The starting design is a nanobody directed against a bacterial general stress protein, and it sits on its target through all three CDRs and part of its framework. Structures here are computed, and each effect reflects a prediction model's rating of the interface, not a measurement.

Target sequence: MKQELESHYESVSGSAAAEKIRGLAKSARYCLFGTDLSHPPVTVRPMTVQSVDDAGNLWFLSGRTTHINRQIEADAQVQLFFANPSSSEFLTLDGRATISDDYALRKEHWTPLAKTWFNGGVDDPDLTVIKVEPNDGYYWDTKHGKAVATLKIVVGAVTGKTIDDSVEGAVRP

Starting design: QLQLVESGGGLVQAGGSMRLSCAASRNIRDLITGWHRQAPGKQRELVAKIIDDLIVYADSVKGRFTISRDNTKNTVYLQMNSLKVEDTAVYYCAAFDEFADKNYWGQGTQVTVSS

Predicted starting complex, target first:
């Protein structure tokens, strides 16, 4: 039985949403990464988040020879789940994933822990990165209490759009 | 859990051939499986990996080594031809379970290539 959470509803967007995503993703350390959403039961596996950028995009390492890459290539719609039960912090994100083998992106997100299956390091021809651009989500930040908020993500730098709709966000007059 | 047990190593002359086998304790169809090696004084390196019909080789062994897999026997093979002294290493069978986010390793088998 899940514990019921009571909170003030709060919407965040833009840089505030990116900061919230970064904090909750760091707190959880691992992501349950859902793919193939149109074919239940959905395929889910743990993934390590390499970084969360200022636009709120989440970056992962993967390879051409992985199931996750094949499923993203077939259907880019993904769902991410983060949980830190000890601090009662949770995050769900809907988004779109894209796969890249761009050298600069591979270099930026590389970790020595990946060398086990990528012997060429950053230059390994099998190495890819996954970029997840979040669209919408929910977070729970309930230390010593109950809090539930709706997280709205504005894809700013990637799309070049800026939205002002009475919530926090990157807006120019 | 997954247990991996290598066999087939030993001493061979340069130019010779050797086949390594790796028996897995359970079904390996959905796993990345492969071979790593660690030469004296060097870091462990991936030699070859296979999942389904996707195969990747290290540049240093391409054209000389062939990885294959028999999913009905839960066994991974490495056929090593045209062996060179620099192929001397401990060879490890390895598997990665994407859904457990976990690597599994065998104990290793010594391959020694003499000139």
């Amino acid at each position: 039985m899940k514990q019921e959470l009571e909170s003030h509803y709060e919407s965040v967007s833009g840089s505030a949403a990116a900061e919230k995503i970064r904090g909750l993703a760091k707190s959880a350390r691992y992501c349950l990464f859902g793919t193939d959403l149109s074919h239940p039961p959905v395929t889910v596996r743990p993934m390590t988040v390499q970084s969360v950028d200022d636009a709120g995009n989440l970056w992962f390492l993967s390879g051409r020879t992985t199931h996750i890459n094949r499923q993203i290539e077939a259907d880019a719609q993904v769902q991410l789940f983060f949980a830190n039960p000890s601090s009662s912090e949770f995050l769900t994100l809907d988004g779109r994933a894209t796969i890249s083998d761009d050298y600069a992106l591979r270099k930026e997100h590389w970790t020595p822990l990946a060398k086990t299956w990528f012997n060429g390091g950053v230059d390994d021809p099998d190495l890819t990165v996954i970029k997840v651009e979040p669209n919408d989500g929910y977070y729970w930040d309930t230390k010593h209490g109950k809090a539930v908020a709706t997280l709205k993500i504005v894809v700013g730098a990637v799309t070049g759009k800026t939205i002002d709709d009475s919530v926090e966000g990157a807006v120019r007059p | 859990q997954l247990q991996l047990v290598e066999s087939g190593g030993g001493l061979v002359q340069a130019g010779g051939s050797m086949r390594l086998s790796c028996a897995a304790s359970r079904n390996i169809r959905d796993l990345i499986t492969g071979w790593h090696r660690q030469a004296p004084g060097k870091q462990r390196e991936l030699v070859a990996k296979i999942i389904d019909d996707l195969i990747v080789y290290a540049d240093s062994v391409k054209g000389r080594f062939t990885i294959s897999r028999d999913n009905t026997k839960n066994t991974v093979y490495l056929q090593m031809n045209s062996l060179k002294v620099e192929d001397t290493a401990v060879y490890y069978c390895a598997a990665f379970d994407e859904f457990a986010d976990k690597n599994y390793w065998g104990q290793g088998t010594q391959v020694t290539v003499s000139s």

Residues are numbered sequentially along each chain, not by an antibody scheme. The target's W117, a helical residue, lies among binder I32, H36, L46, K49, A94, F96 and N103. From CDR2, K49 and D52 form salt bridges with target D126 and R70, respectively, while E98 and F99 of CDR3 meet the target strand bearing R45. Each step makes substitutions in the incumbent, the best binder design so far.

## Step 1: K49R

K49 in CDR2 pairs with target D126, rests against W117 and hydrogen-bonds to its backbone. Arginine is predicted to weaken binding, and the starting design stays. The variant has no reliable pose, but since the charge is conserved, the larger guanidinium group may fit poorly.

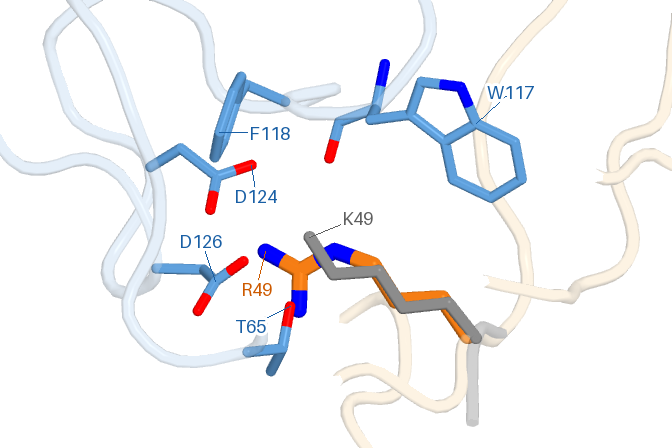
K49R overlaid on the incumbent's pose, with the old side chain gray, the new one orange and target residues, including W117 and D126, blue. These views use one predicted model apiece and draw its polar contacts as dashes; only those that persist from model to model count as bonds in the text.

## Step 2: D101G

This substitution removes the CDR3 side chain that lies against target P46. Predicted binding is essentially unchanged, and the variant is not adopted. Glycine only grazes P46, which suggests that the aspartate's contact brings little net benefit.

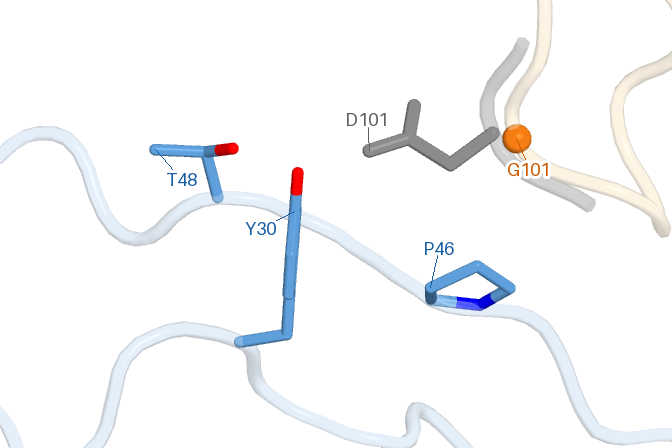
D101G beside target Y30, P46 and T48.

## Step 3: A94I/A100V/D101Y

Three CDR3 residues grow: A94, which touches target W117; A100, which has no consistent partner; and D101, beside target P46. The result is a large predicted loss, leaving the incumbent in place. No dependable complex emerges. Added bulk may crowd the interface, although no single substitution can be blamed.

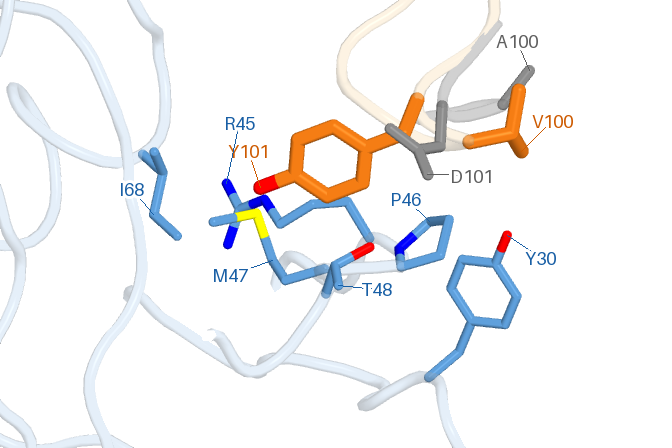
D101Y and A100V overlaid on the incumbent's pose near target Y30, R45 and P46.

## Step 4: K49E/F96A/F99E

The charge of K49, partner of target D126, is reversed, and CDR3 gives up two rings, F96 on target W117 and F99 on target T43 and R45. The set is predicted to weaken binding greatly and is dropped. The binder cannot be placed with confidence; repulsion from D126 and lost aromatic packing are both plausible causes.

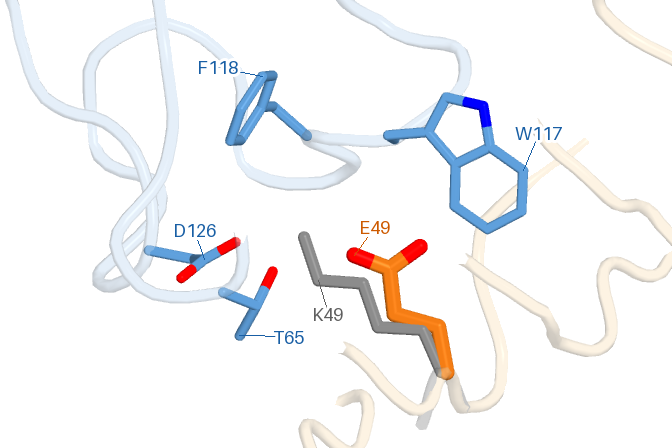
K49E overlaid on the incumbent's pose near target W117 and D126.

## Step 5: I51L/D101G

I51 in CDR2, which only brushes target T65 and H67, becomes leucine, while D101, against target P46, again becomes glycine. A large predicted gain makes this variant the incumbent. L51 now lies against target T65, T66 and H67, where a loop enters a helix, and G101 hardly reaches P46. Because D101G alone is neutral, I51L probably supplies the gain. Leucine branches farther from the backbone than isoleucine, which may bring its methyl groups closer to this surface.

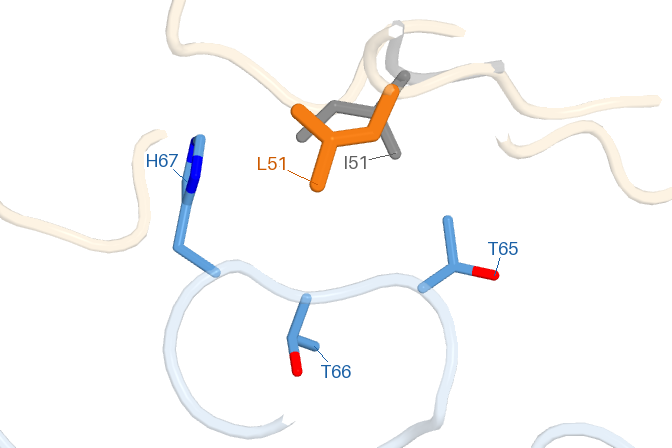
I51L beside target T65, T66 and H67.

## Step 6: R29I/L54R/N103F

R29 in CDR1 has no regular target contact, L54 in CDR2 rests on target T65 and R70, and N103 in CDR3 hydrogen-bonds to target W117. Replacing all three is predicted to strengthen binding, and the substitutions are carried forward. R54 keeps the leucine's contacts while adding a salt bridge to target E73 and a hydrogen bond to the backbone of target R64. F103 lies against W117, and I29 remains unengaged.

The framework contacts also shift: binder H36 and R44 engage target N119, H36 loses its bond to target T116, and both H36 and L46 leave W117. In CDR1, I32 gains contact with target T65. The new polar contacts of R54 are an attractive explanation, but this step does not isolate them.

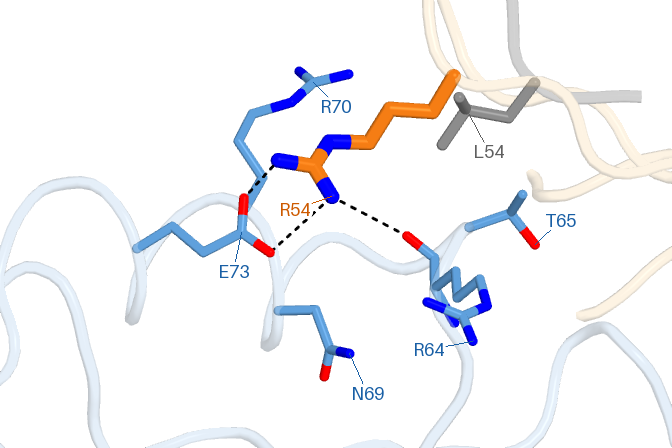
L54R among target R64, T65, R70 and E73.

## Step 7: I32L/I55T/F103R

I32 in CDR1 contacts target T65 and T66, I55 in CDR2 skims T65, and F103 meets target W117. With these three substitutions, predicted binding falls sharply, so none is kept. The pose is uncertain. Exchanging an aromatic neighbour of W117 for a charged one may be costly, though either isoleucine could also matter.

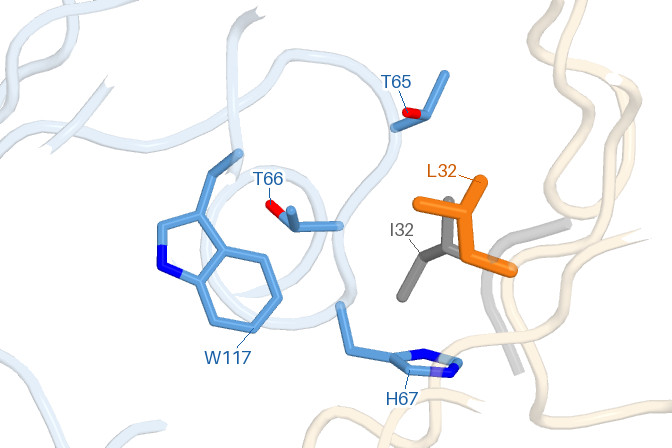
I32L near target T65, T66, H67 and W117.

## Step 8: E98I/F99H

In CDR3, E98 forms a salt bridge with target R45 and hydrogen-bonds to the backbone of target H67 and I68, while F99 covers target T43, R45 and H67. The pair of substitutions brings a large predicted loss, and the incumbent stands. No convincing pose results. Isoleucine cannot reproduce the carboxylate's polar bonds, and histidine is more polar than phenylalanine, so either could contribute.

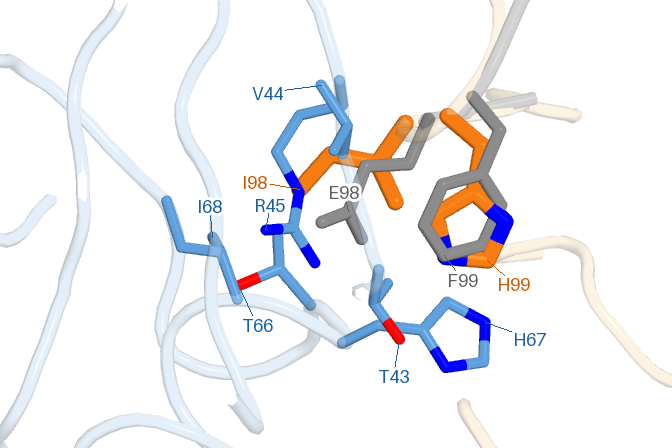
E98I and F99H overlaid on the incumbent's pose near target T43, R45, H67 and I68.

## Step 9: R54G/F99V

R54 loses the side chain that reaches target R64, T65, R70 and E73, and F99, on target T43, R45 and H67, shrinks to valine. Binding is predicted to weaken greatly, and the variant is set aside. Its placement is unresolved, perhaps because two separate patches lose support at once.

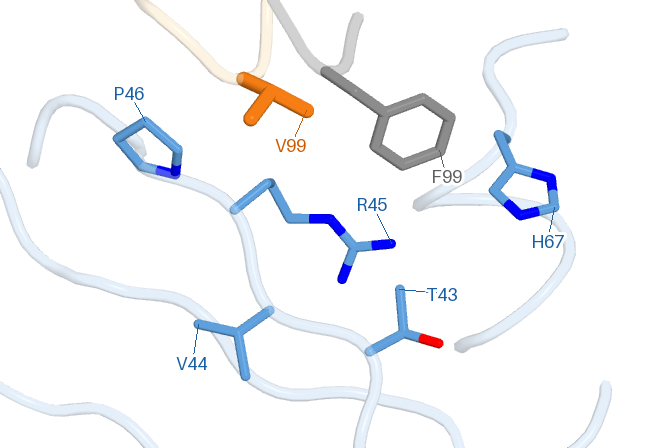
F99V beside target T43, R45 and H67.

## Step 10: R54L

R54, bonded to target E73 and the backbone of target R64, returns to the starting leucine with nothing else altered. This gives a large predicted loss, so arginine stays. Leucine still rests on target T65 and R70 but makes neither polar bond. Elsewhere, binder F103 gains target T116 and binder W105 loses target W117. The single substitution isolates position 54 and suggests that its polar bonds supply what packing alone cannot.

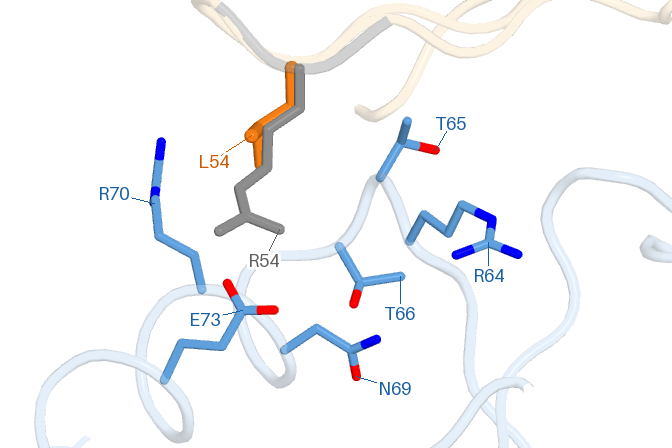
R54L among target R64, T65, R70 and E73.

## Step 11: K49F/V56D

Both CDR2 residues touch target D126: K49 forms the salt bridge and also meets target T65 and W117, while V56 also lies against target R64, T65 and P125. A steep predicted loss follows, and the incumbent is retained. Without a trustworthy pose the cause is uncertain, but D126 would lose a positive partner and acquire a negative neighbour.

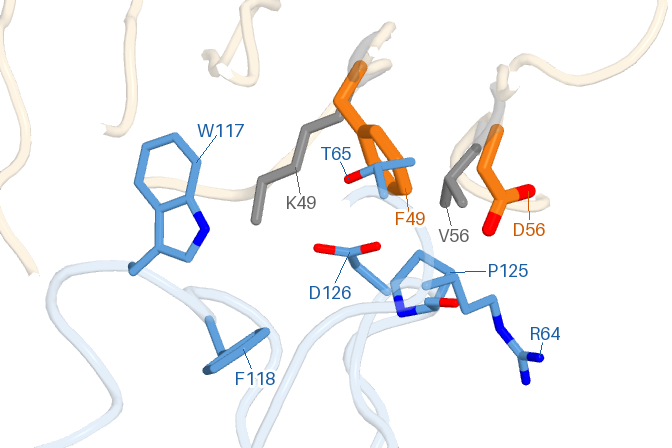
K49F and V56D overlaid on the incumbent's pose near target R64, W117, P125 and D126.

## Step 12: D53W/R54E/V56N

Within CDR2, D53 has no lasting target contact, R54 pairs with target E73, and V56 sits on target R64, T65, P125 and D126. These substitutions are predicted to weaken binding severely and are discarded. No pose is well supported. Glutamate may repel E73, and asparagine may pack less well than valine; the tryptophan's part is unknown.

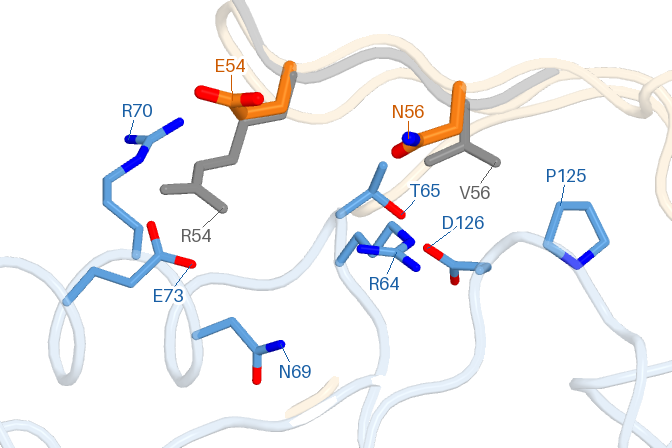
R54E and V56N overlaid on the incumbent's pose near target R64, E73, P125 and D126.

## Step 13: I32T

I32 in CDR1, against target T65 and T66, becomes the smaller, hydroxyl-bearing threonine. The substitution is predicted to strengthen binding and gives a new incumbent. T32 hydrogen-bonds to the backbone of T65 and touches both T65 and target W117. Binder R44 also gains hydrogen bonds to target N119 and the T116 backbone. Threonine probably suits this site because it satisfies a backbone polar group while retaining a branched shape for packing.

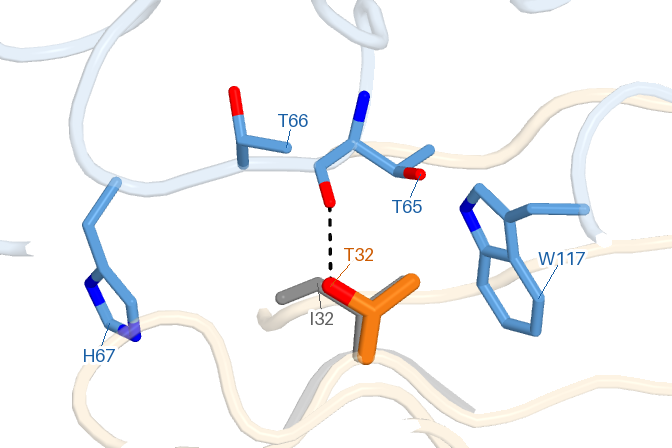
I32T near target T65, T66, H67 and W117.

## Step 14: T32P/F96H/A100G

T32 bonds to the backbone of target T65, F96 rests on target W117, and A100 lightly touches target P46. Changing them together produces a large predicted loss, and the incumbent holds. P32 still meets T65 but loses the hydrogen bond and the W117 contact; H96 stays on W117, and G100 has no consistent partner. Binder F99 gains target V44, but K49 leaves W117 and R44 loses its bond to the target T116 backbone. The lost backbone hydrogen bonds may explain the result, though the substitutions cannot be separated.

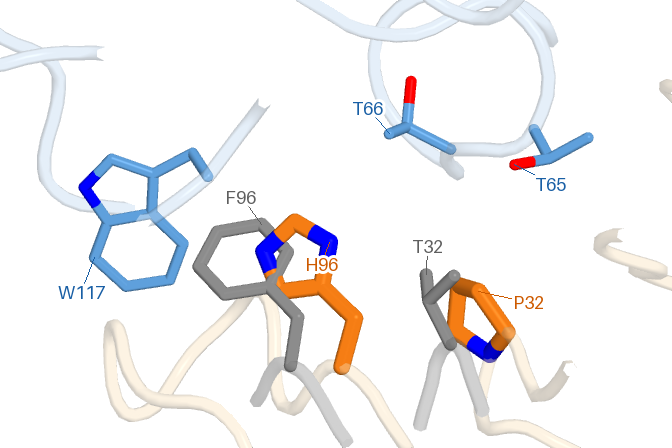
T32P and F96H beside target T65, T66 and W117.

## Step 15: L51V/R54Y

L51, lying along target T65, T66 and H67, is shortened, and R54, bonded to target R64 and E73, becomes aromatic. Binding is predicted to weaken greatly, and neither substitution is kept. The binder's position is uncertain. Valine may fall short of the surface that leucine reaches, and tyrosine cannot form the salt bridge.

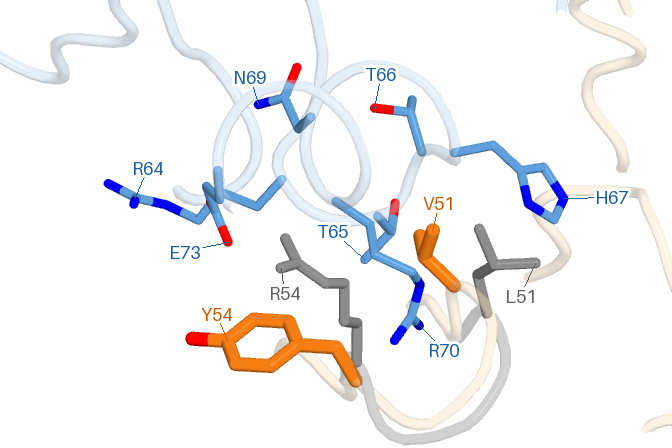
L51V and R54Y overlaid on the incumbent's pose near target R64, T65, H67 and E73.

## The best design and the target's preferences

The best design is that of step 13. It differs from the start by R29I/I32T/I51L/L54R/D101G/N103F, with a large predicted gain in binding and a confidently modelled interface.

Final design: QLQLVESGGGLVQAGGSMRLSCAASRNIIDLTTGWHRQAPGKQRELVAKILDDRIVYADSVKGRFTISRDNTKNTVYLQMNSLKVEDTAVYYCAAFDEFAGKFYWGQGTQVTVSS

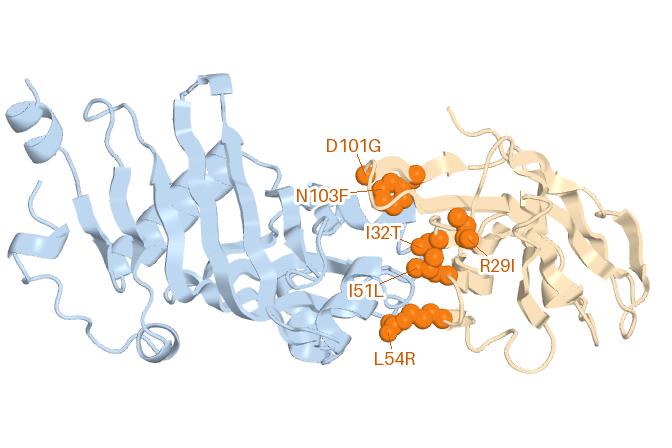
The final complex, with the target pale blue, the binder pale orange and side chains that differ from the start as orange spheres.

The predictions favor a binder that fits the target loop around T65 closely and bonds to its backbone. The clearest evidence supports a small hydrogen-bonding threonine at binder position 32, leucine for packing at 51, and arginine at 54 to reach target R64 and E73. At 49, lysine is preferred even to arginine, and it links target D126 to the W117 backbone.

Other preferences rest on modelled contacts and combined substitutions, so they are less certain: a small A94 with aromatic F96 and F103 around target W117, a nonpolar V56 near target P125, and an acidic E98 with aromatic F99 at target R45 and H67. Binder position 101 appears to need no side chain. The predictions disfavor losing the positive charge at 54 and, more tentatively, placing acids opposite target D126 or E73, removing the CDR3 phenylalanines, or enlarging positions 94, 100 and 101 together.